# Designing a minibinder against a pentatricopeptide repeat protein

The target is a pentatricopeptide repeat-containing protein from Sapindales.

Target sequence: MSMVGDGFVVFSAILRRGFNLDVMTFTHLIKGLFTKGRPMEATRLLNKMIVFGCRPDVVTFATLIHGLCRSDNPIVALELHEHVVNGNSKYGVTCKPNIVWYGSIIDGLCKDGFTDKAKELFSKMKGNGCW

Starting binder sequence: GAEEIIRRMKEAESKEEFTRLFEQLVRELIRKYPEKLKDYDFQIKMIDKLFELFEKLWKELIERIRKRNQ

Predicted starting complex, target first:
Amino acid sequence: MSMVGDGFVVFSAILRRGFNLDVMTFTHLIKGLFTKGRPMEATRLLNKMIVFGCRPDVVTFATLIHGLCRSDNPIVALELHEHVVNGNSKYGVTCKPNIVWYGSIIDGLCKDGFTDKAKELFSKMKGNGCW
Amino acid sequence: GAEEIIRRMKEAESKEEFTRLFEQLVRELIRKYPEKLKDYDFQIKMIDKLFELFEKLWKELIERIRKRNQ
């Protein structure tokens, strides 16, 4: 968001006081959007979480990864994974994935023919002791 | 109502005044739509509209303050 920093602080503080939107609520909505076959709306809702001052957590990201992989979007899931584990500041958060998380992406990449990317991710998973 | 609060926000001359008015706007909208705000889709759409409005009017406020300090 390109809003001046103190403007964003003011906006976020007032919205949190006025509305009952928290991380669990957004994560529930994200899961619902995947169930309804609306995967790209689910990913856009992640960005809205950040704008509204709600910090995504490991459950939020796992929900997105799982949903993206199940909706035949493993490249988008891989991109999200890289931002989350490598500390890229797009989302301002890092999380430690579990074996289900890696498995979902690896399976999705293999099914779509991205074998080199799947092998690379498998190697990273083994190097991180996640097996 | 909400339209009058928005008009006053467009005329605000300080960050403090603008902030107070925006908080009043949020409270007024929550008061006006208590049943619709139980629907999370409606709530998110309202927050989206509030973000767009806030970003626009805050930018205009900052420009007014800058011009006054020239």

Every structure and every effect on binding described here is a computational prediction, not a measurement.

## Contacts along the target's D6 to F19 helix

The first variant combines V26L and W58H. Binder V26 rests on target I14 and F19, and binder W58 on target D6 and G7. The variant is predicted to bind far less tightly than the starting binder, which remains the working design. No reliable bound arrangement emerges. Leucine may crowd the valine's space, or histidine may cover too little of the surface around the target's glycine.

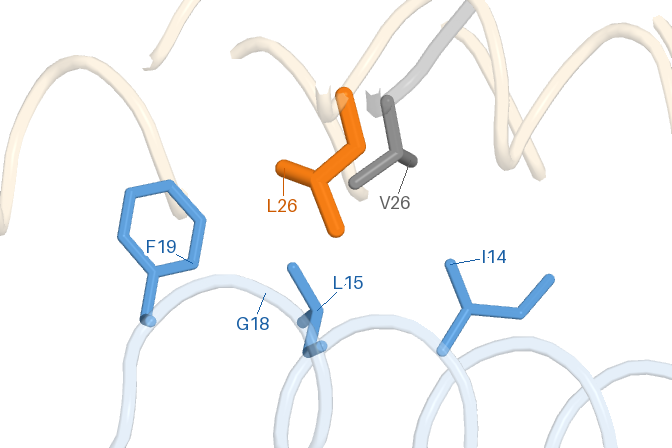
V26L beside target I14, L15, G18 and F19, with the old side chain gray, the new one orange and the target's residues blue. Each close-up shows one of several predicted models, with close polar atoms joined by dashes; the text follows the consensus of the predictions, so the two can differ.

Next come F22D, I30F and W58L. Binder F22 lies against target F11, I14 and L15, I30 against G18 and F19, and W58 against D6 and G7. This is a much weaker predicted hit, and it is set aside. Its placement is uncertain, but burying aspartate among hydrophobic residues is usually costly, and the tryptophan's broad ring is missing again.

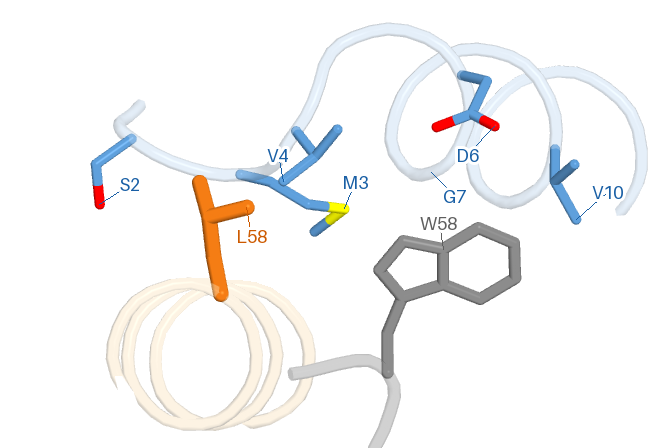
W58L near target M3, D6, G7 and V10, with the variant laid onto the earlier design's pose.

Another variant carries I30H, Y40T and I47Y. Binder I30 touches target G18 and F19, Y40 touches T25 and L29, and I47 sits among L15, F19, L21 and F52. The variant is expected to lose affinity and is dropped. With no dependable model of the complex, one can only suggest that tyrosine is too bulky or polar for the isoleucine's hydrophobic surroundings.

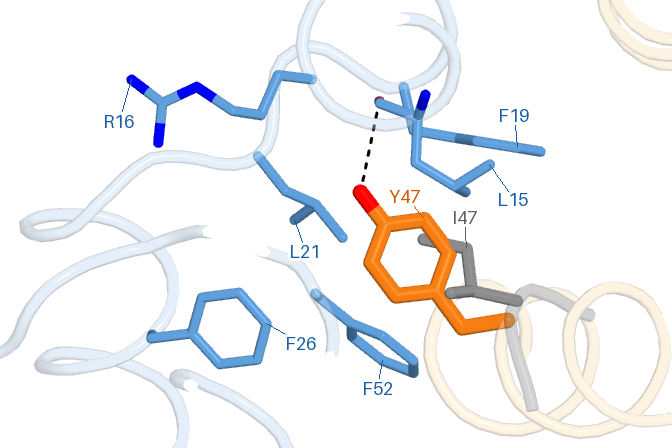
I47Y among target L15, F19, L21 and F52.

K15R, Y40H and L50W are tried together. Binder K15 forms a salt bridge with target D6, while Y40 meets target T25 and L29, and L50 meets F19. Predicted binding is far weaker, so the working design stands. The new contacts cannot be read with confidence. Arginine preserves the charge, which makes the bulky tryptophan or the histidine a likelier cause.

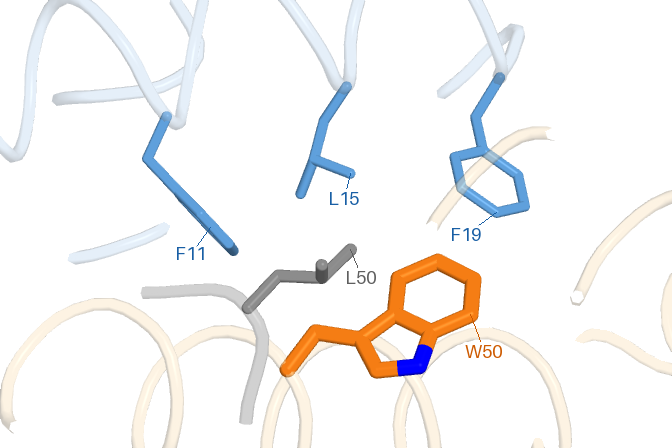
L50W beside target F11, L15 and F19.

The next pair is F22Y and E55D. Binder F22 contacts target F11, I14 and L15, and E55 hydrogen-bonds to target S2 and lies against M3. The prediction is a hit comparable to the working design, which is retained. Y22 covers target V10, F11 and I14 and hydrogen-bonds to the backbone of F11, whereas the shorter D55 only grazes M3. Keeping a ring at 22 probably preserves the packing, although a gain and a loss could be cancelling.

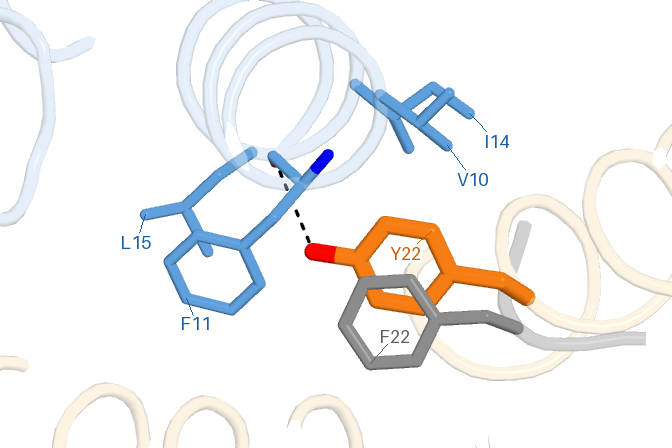
F22Y with target V10, F11, I14 and L15.

## Around the target's N20 loop

I30R and Q43F replace a binder isoleucine that touches target G18 and F19 and a glutamine that touches F19 and L21. The variant is predicted to gain affinity and becomes the working design. R30 still lies on target F19 and adds hydrogen bonds to N20 and the backbone of G18. F43 settles against target L21 and L29. Arginine plausibly suits the end of a helix, where backbone carbonyls are free, and phenylalanine suits the leucines, but their contributions cannot be separated.

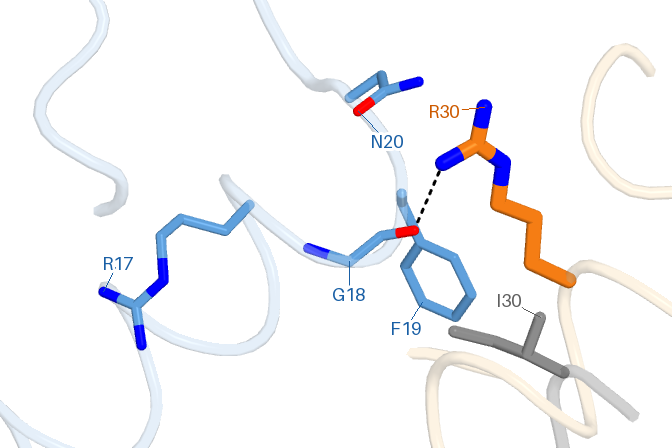
I30R next to target R17, G18, F19 and N20.

## The target's N-terminal end

This variant makes the replacements F51E, E55M and I62L. Binder F51 contacts target M1, M3 and F11, E55 contacts M3, and I62 has no lasting partner. It is modelled to bind more tightly, and all three replacements are carried forward. E51 lies along target F8 and F11, M55 covers V4 and G7, and L62 reaches M3, though binder K15 loses its salt bridge to target D6. The nonpolar side chains now sit farther along the binder's helix, which may fit this end of the target better.

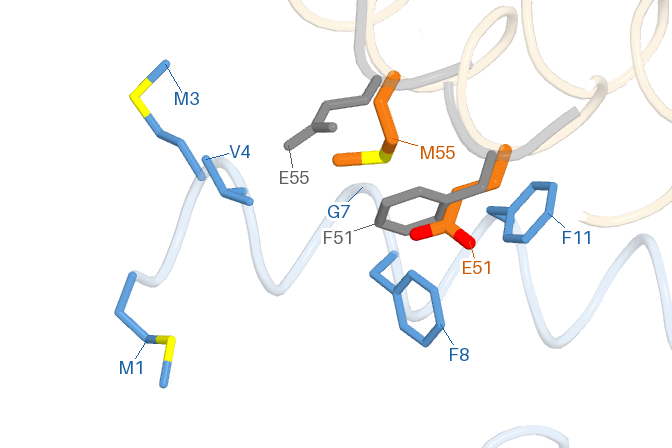
F51E and E55M with target M1, M3, V4, G7, F8 and F11.

## The edge near target L33 and R38

T19V, K36E and Y40G follow. Binder T19 touches target I14, binder K36 makes no steady contact, and Y40 now lies on target L33, E41 and L45. The result is a stronger predicted hit, adopted as the working design. V19 stays on target I14, E36 remains unengaged, and G40 only brushes L29 and L33. Meanwhile binder D41, F43 and I44 pick up target R38, L45 and E41, respectively. Removing the ring may let these neighbours approach, although the other two replacements could also be responsible.

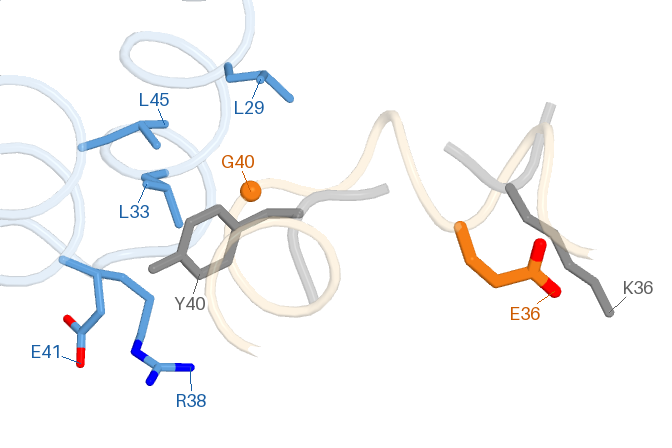
Y40G and K36E, shown with target L29, L33, R38, E41 and L45.

Then V19N, G40Y and L62K are combined. Binder V19 contacts target I14, G40 skims L29 and L33, and L62 contacts M3. The variant is expected to keep about the same affinity, and the working design is unchanged. N19 still meets target I14, Y40 lies on L33, R38 and L45, and K62 forms a salt bridge with D6. Binder R30 loses its hydrogen bond to target G18. These exchanges may balance, and they show that glycine is not the only workable residue at 40.

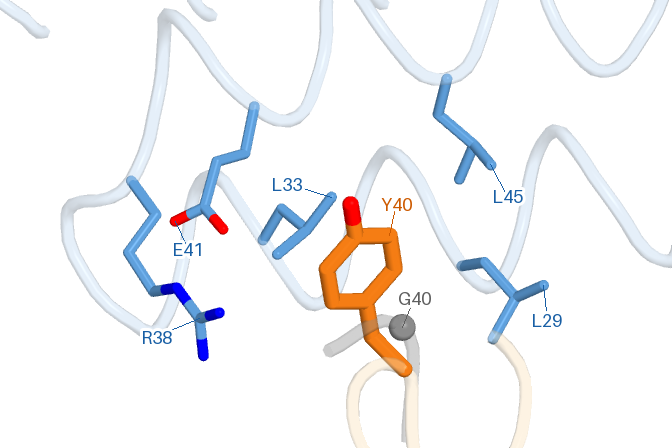
G40Y facing target L29, L33, R38, E41 and L45.

## The hydrophobic centre around target F11 and F19

K15G and V26W alter a binder lysine now resting on target M3 and a valine resting on L15, G18 and F19. The variant is predicted to bind much less tightly and is not kept. G15 has no stable contact. W26 extends to target F52, but binder F22 loses target L15, and binder L37 and I47 both lose F19. As with V26L, a larger residue probably disrupts a close fit. Glycine may also destabilize the binder's helix.

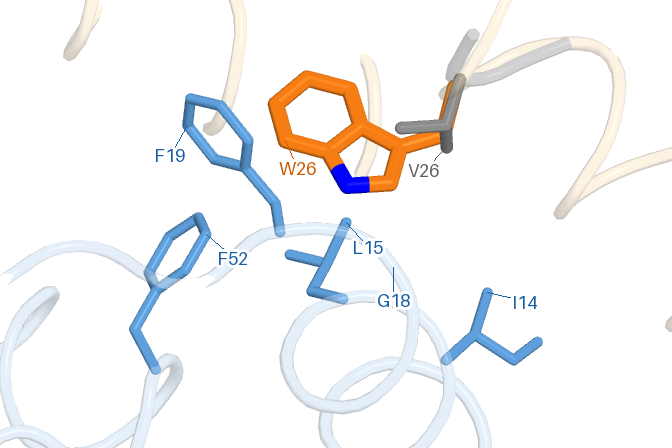
V26W among target I14, L15, G18, F19 and F52.

The following variant has L37Q, E51L and F54Y. Binder L37 touches target F19, and F54 covers G7, V10 and F11. E51 lies on target F8 and F11 and now also pairs with K48. This is a weaker computed hit, so it is left behind. Q37 and L51 retain the packing partners, but leucine cannot form the salt bridge. Y54 hydrogen-bonds to the backbone of target G7 and gives up V10. The new bond seemingly does not repay the losses.

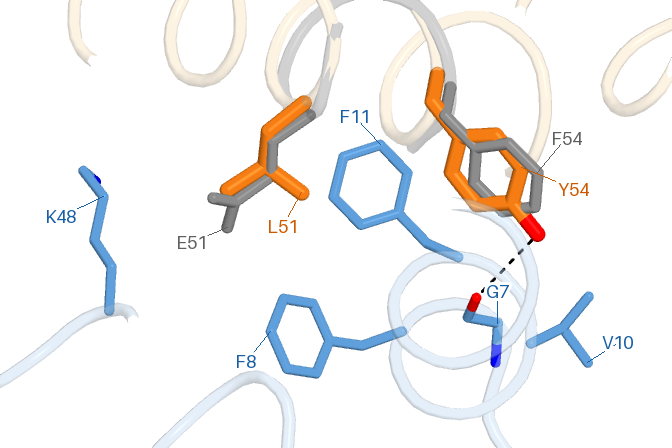
F54Y and E51L with target G7, F8, V10, F11 and K48.

## The face bearing target E41, L45 and K48

D39Y, I44T and I47E come next. Binder D39 pairs with target K36, I44 touches E41 and L45, and I47 touches L15, F19, K48 and F52. The variant is predicted to lose a great deal of affinity and is discarded. Y39 merely leans on target K36, and T44 hydrogen-bonds to E41 but leaves L45. E47 gains a salt bridge to target K48 and contact with F11 while losing L15 and F19. Trading hydrophobic packing for polar contacts probably costs more than it returns.

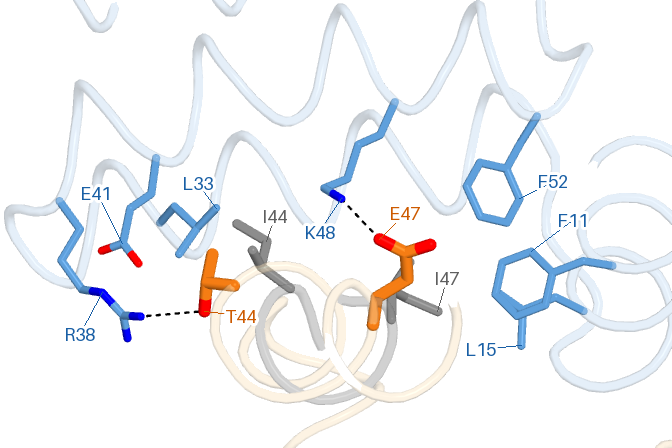
I47E and I44T with target F11, L15, E41, K48 and F52.

In I44V with M55N, the outgoing binder isoleucine contacts target E41 and L45, and the methionine contacts G7 and F8. Modelled binding is less tight, and neither replacement is retained. V44 reaches only target L45, N55 holds no steady contact, and binder E51 loses target F8. Both new side chains appear too short to maintain the packing.

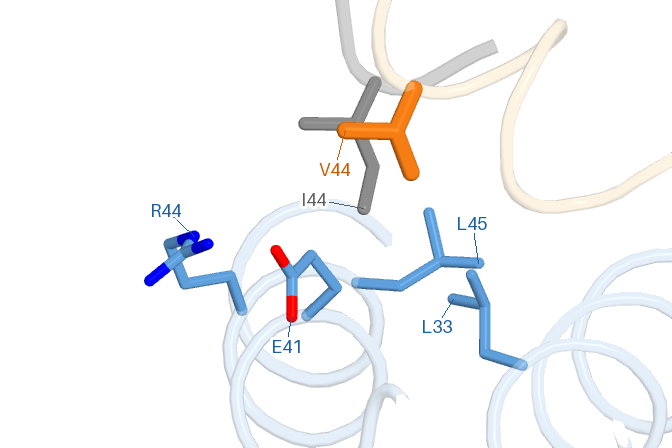
V44 replacing isoleucine (I44V) near target L33, E41, R44 and L45.

R30I, F43I and E51Q form another variant. Binder R30 hydrogen-bonds to target G18 and lies on F19, and F43 spans L21, F26, L29 and L45. E51 contacts target F8, F11 and K48. The hit is predicted to be weaker, leaving the working design in place. I30 and Q51 preserve their packing but lose the hydrogen bond and the salt bridge, respectively. I43 scarcely reaches target L29 and L45. Any of these losses could explain the decline.

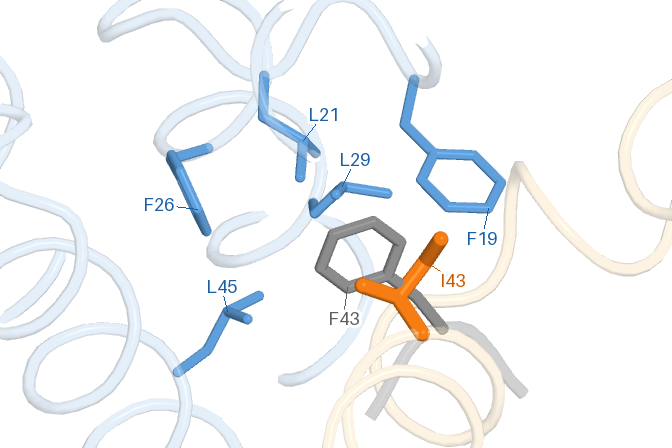
F43I beside target F19, L21, F26, L29 and L45.

A2P is paired with I44L. Binder A2 has no steady contact with the target, and I44 rests on target E41 and L45. The variant is expected to gain affinity and takes over as the working design. P2 stays off the interface, L44 keeps the same partners, and binder M46 regains target F19. The contacts explain little here. Leucine favours helices more than isoleucine, valine or threonine do, and proline can suit a helix's start, so the benefit may lie in the binder's fold.

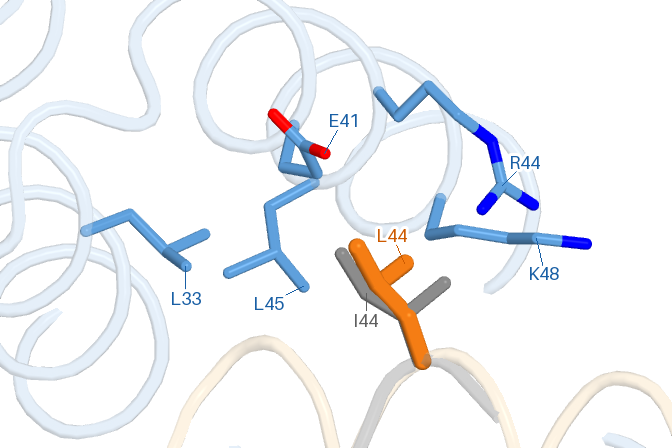
I44L with target L33, E41, R44, L45 and K48.

## The surface around target G7

E51L, F54H and L62I are made together. Binder E51 touches target F8 and F11 and pairs with K48, F54 covers G7, V10 and F11, and L62 touches M3. The variant is predicted to bind far less tightly and is not adopted. No trustworthy arrangement of the complex is found. As in the variant with F54Y, a more polar ring at 54 accompanies loss of the charge at 51, so either may be at fault, as may I62.

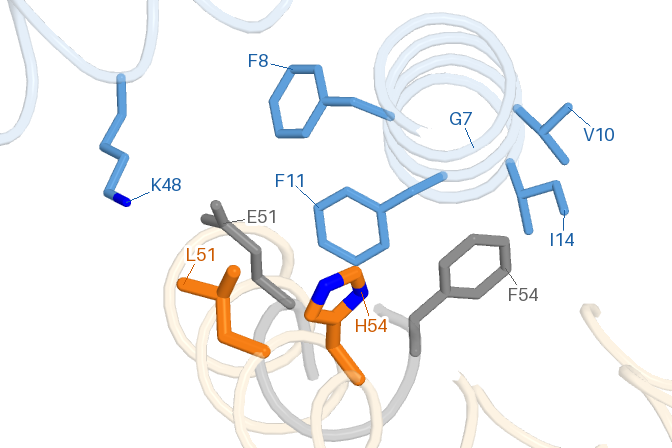
F54H and E51L near target G7, F8, V10, F11 and K48, with the variant laid onto the earlier design's pose.

## What the target asks of a binder

The best design overall carries A2P, T19V, I30R, K36E, Y40G, Q43F, I44L, F51E, E55M and I62L. Its interface is confidently modelled, and it is predicted to bind far better than the starting binder.

Final binder sequence: GPEEIIRRMKEAESKEEFVRLFEQLVRELRRKYPEELKDGDFFLKMIDKLEELFMKLWKELLERIRKRNQ

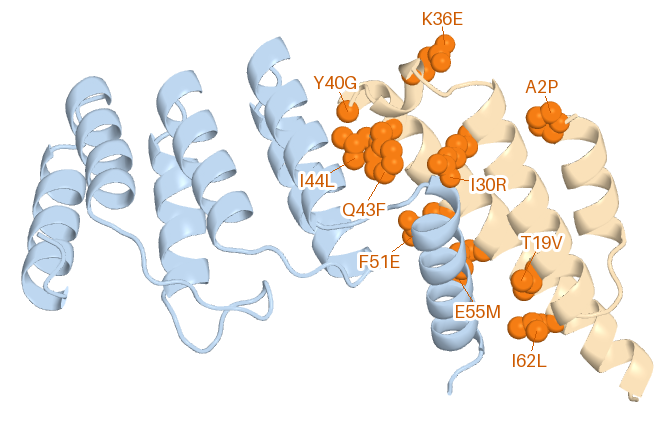
The final complex, with the target pale blue, the binder pale orange and the side chains that differ from the start as orange spheres.

Because replacements were always combined, preferences at single positions are inferences. The predictions favor a closely fitted hydrophobic centre over target F11, I14, L15 and F19: an aromatic ring at binder position 22, a small valine at 26, and aliphatic side chains at 47 and 50. Binder F54, M55 and W58 cover the surface around target G7, while F43 and L44 supply nonpolar bulk near target L29 and L45.

Around this centre, the predictions favor polar partners: binder R30 for the backbone of target G18, binder D48 and E51 for target K48, and binder D39 and D41 for target K36 and R38. Binder positions 19, 40 and 62 accept more than one kind of side chain in some combinations. The changes to avoid are extra bulk at binder positions 26, 47 and 50, charge at 22 or 47, smaller side chains at 43, 44 and 58, a more polar ring at 54, and removal of the glutamate's charge at 51.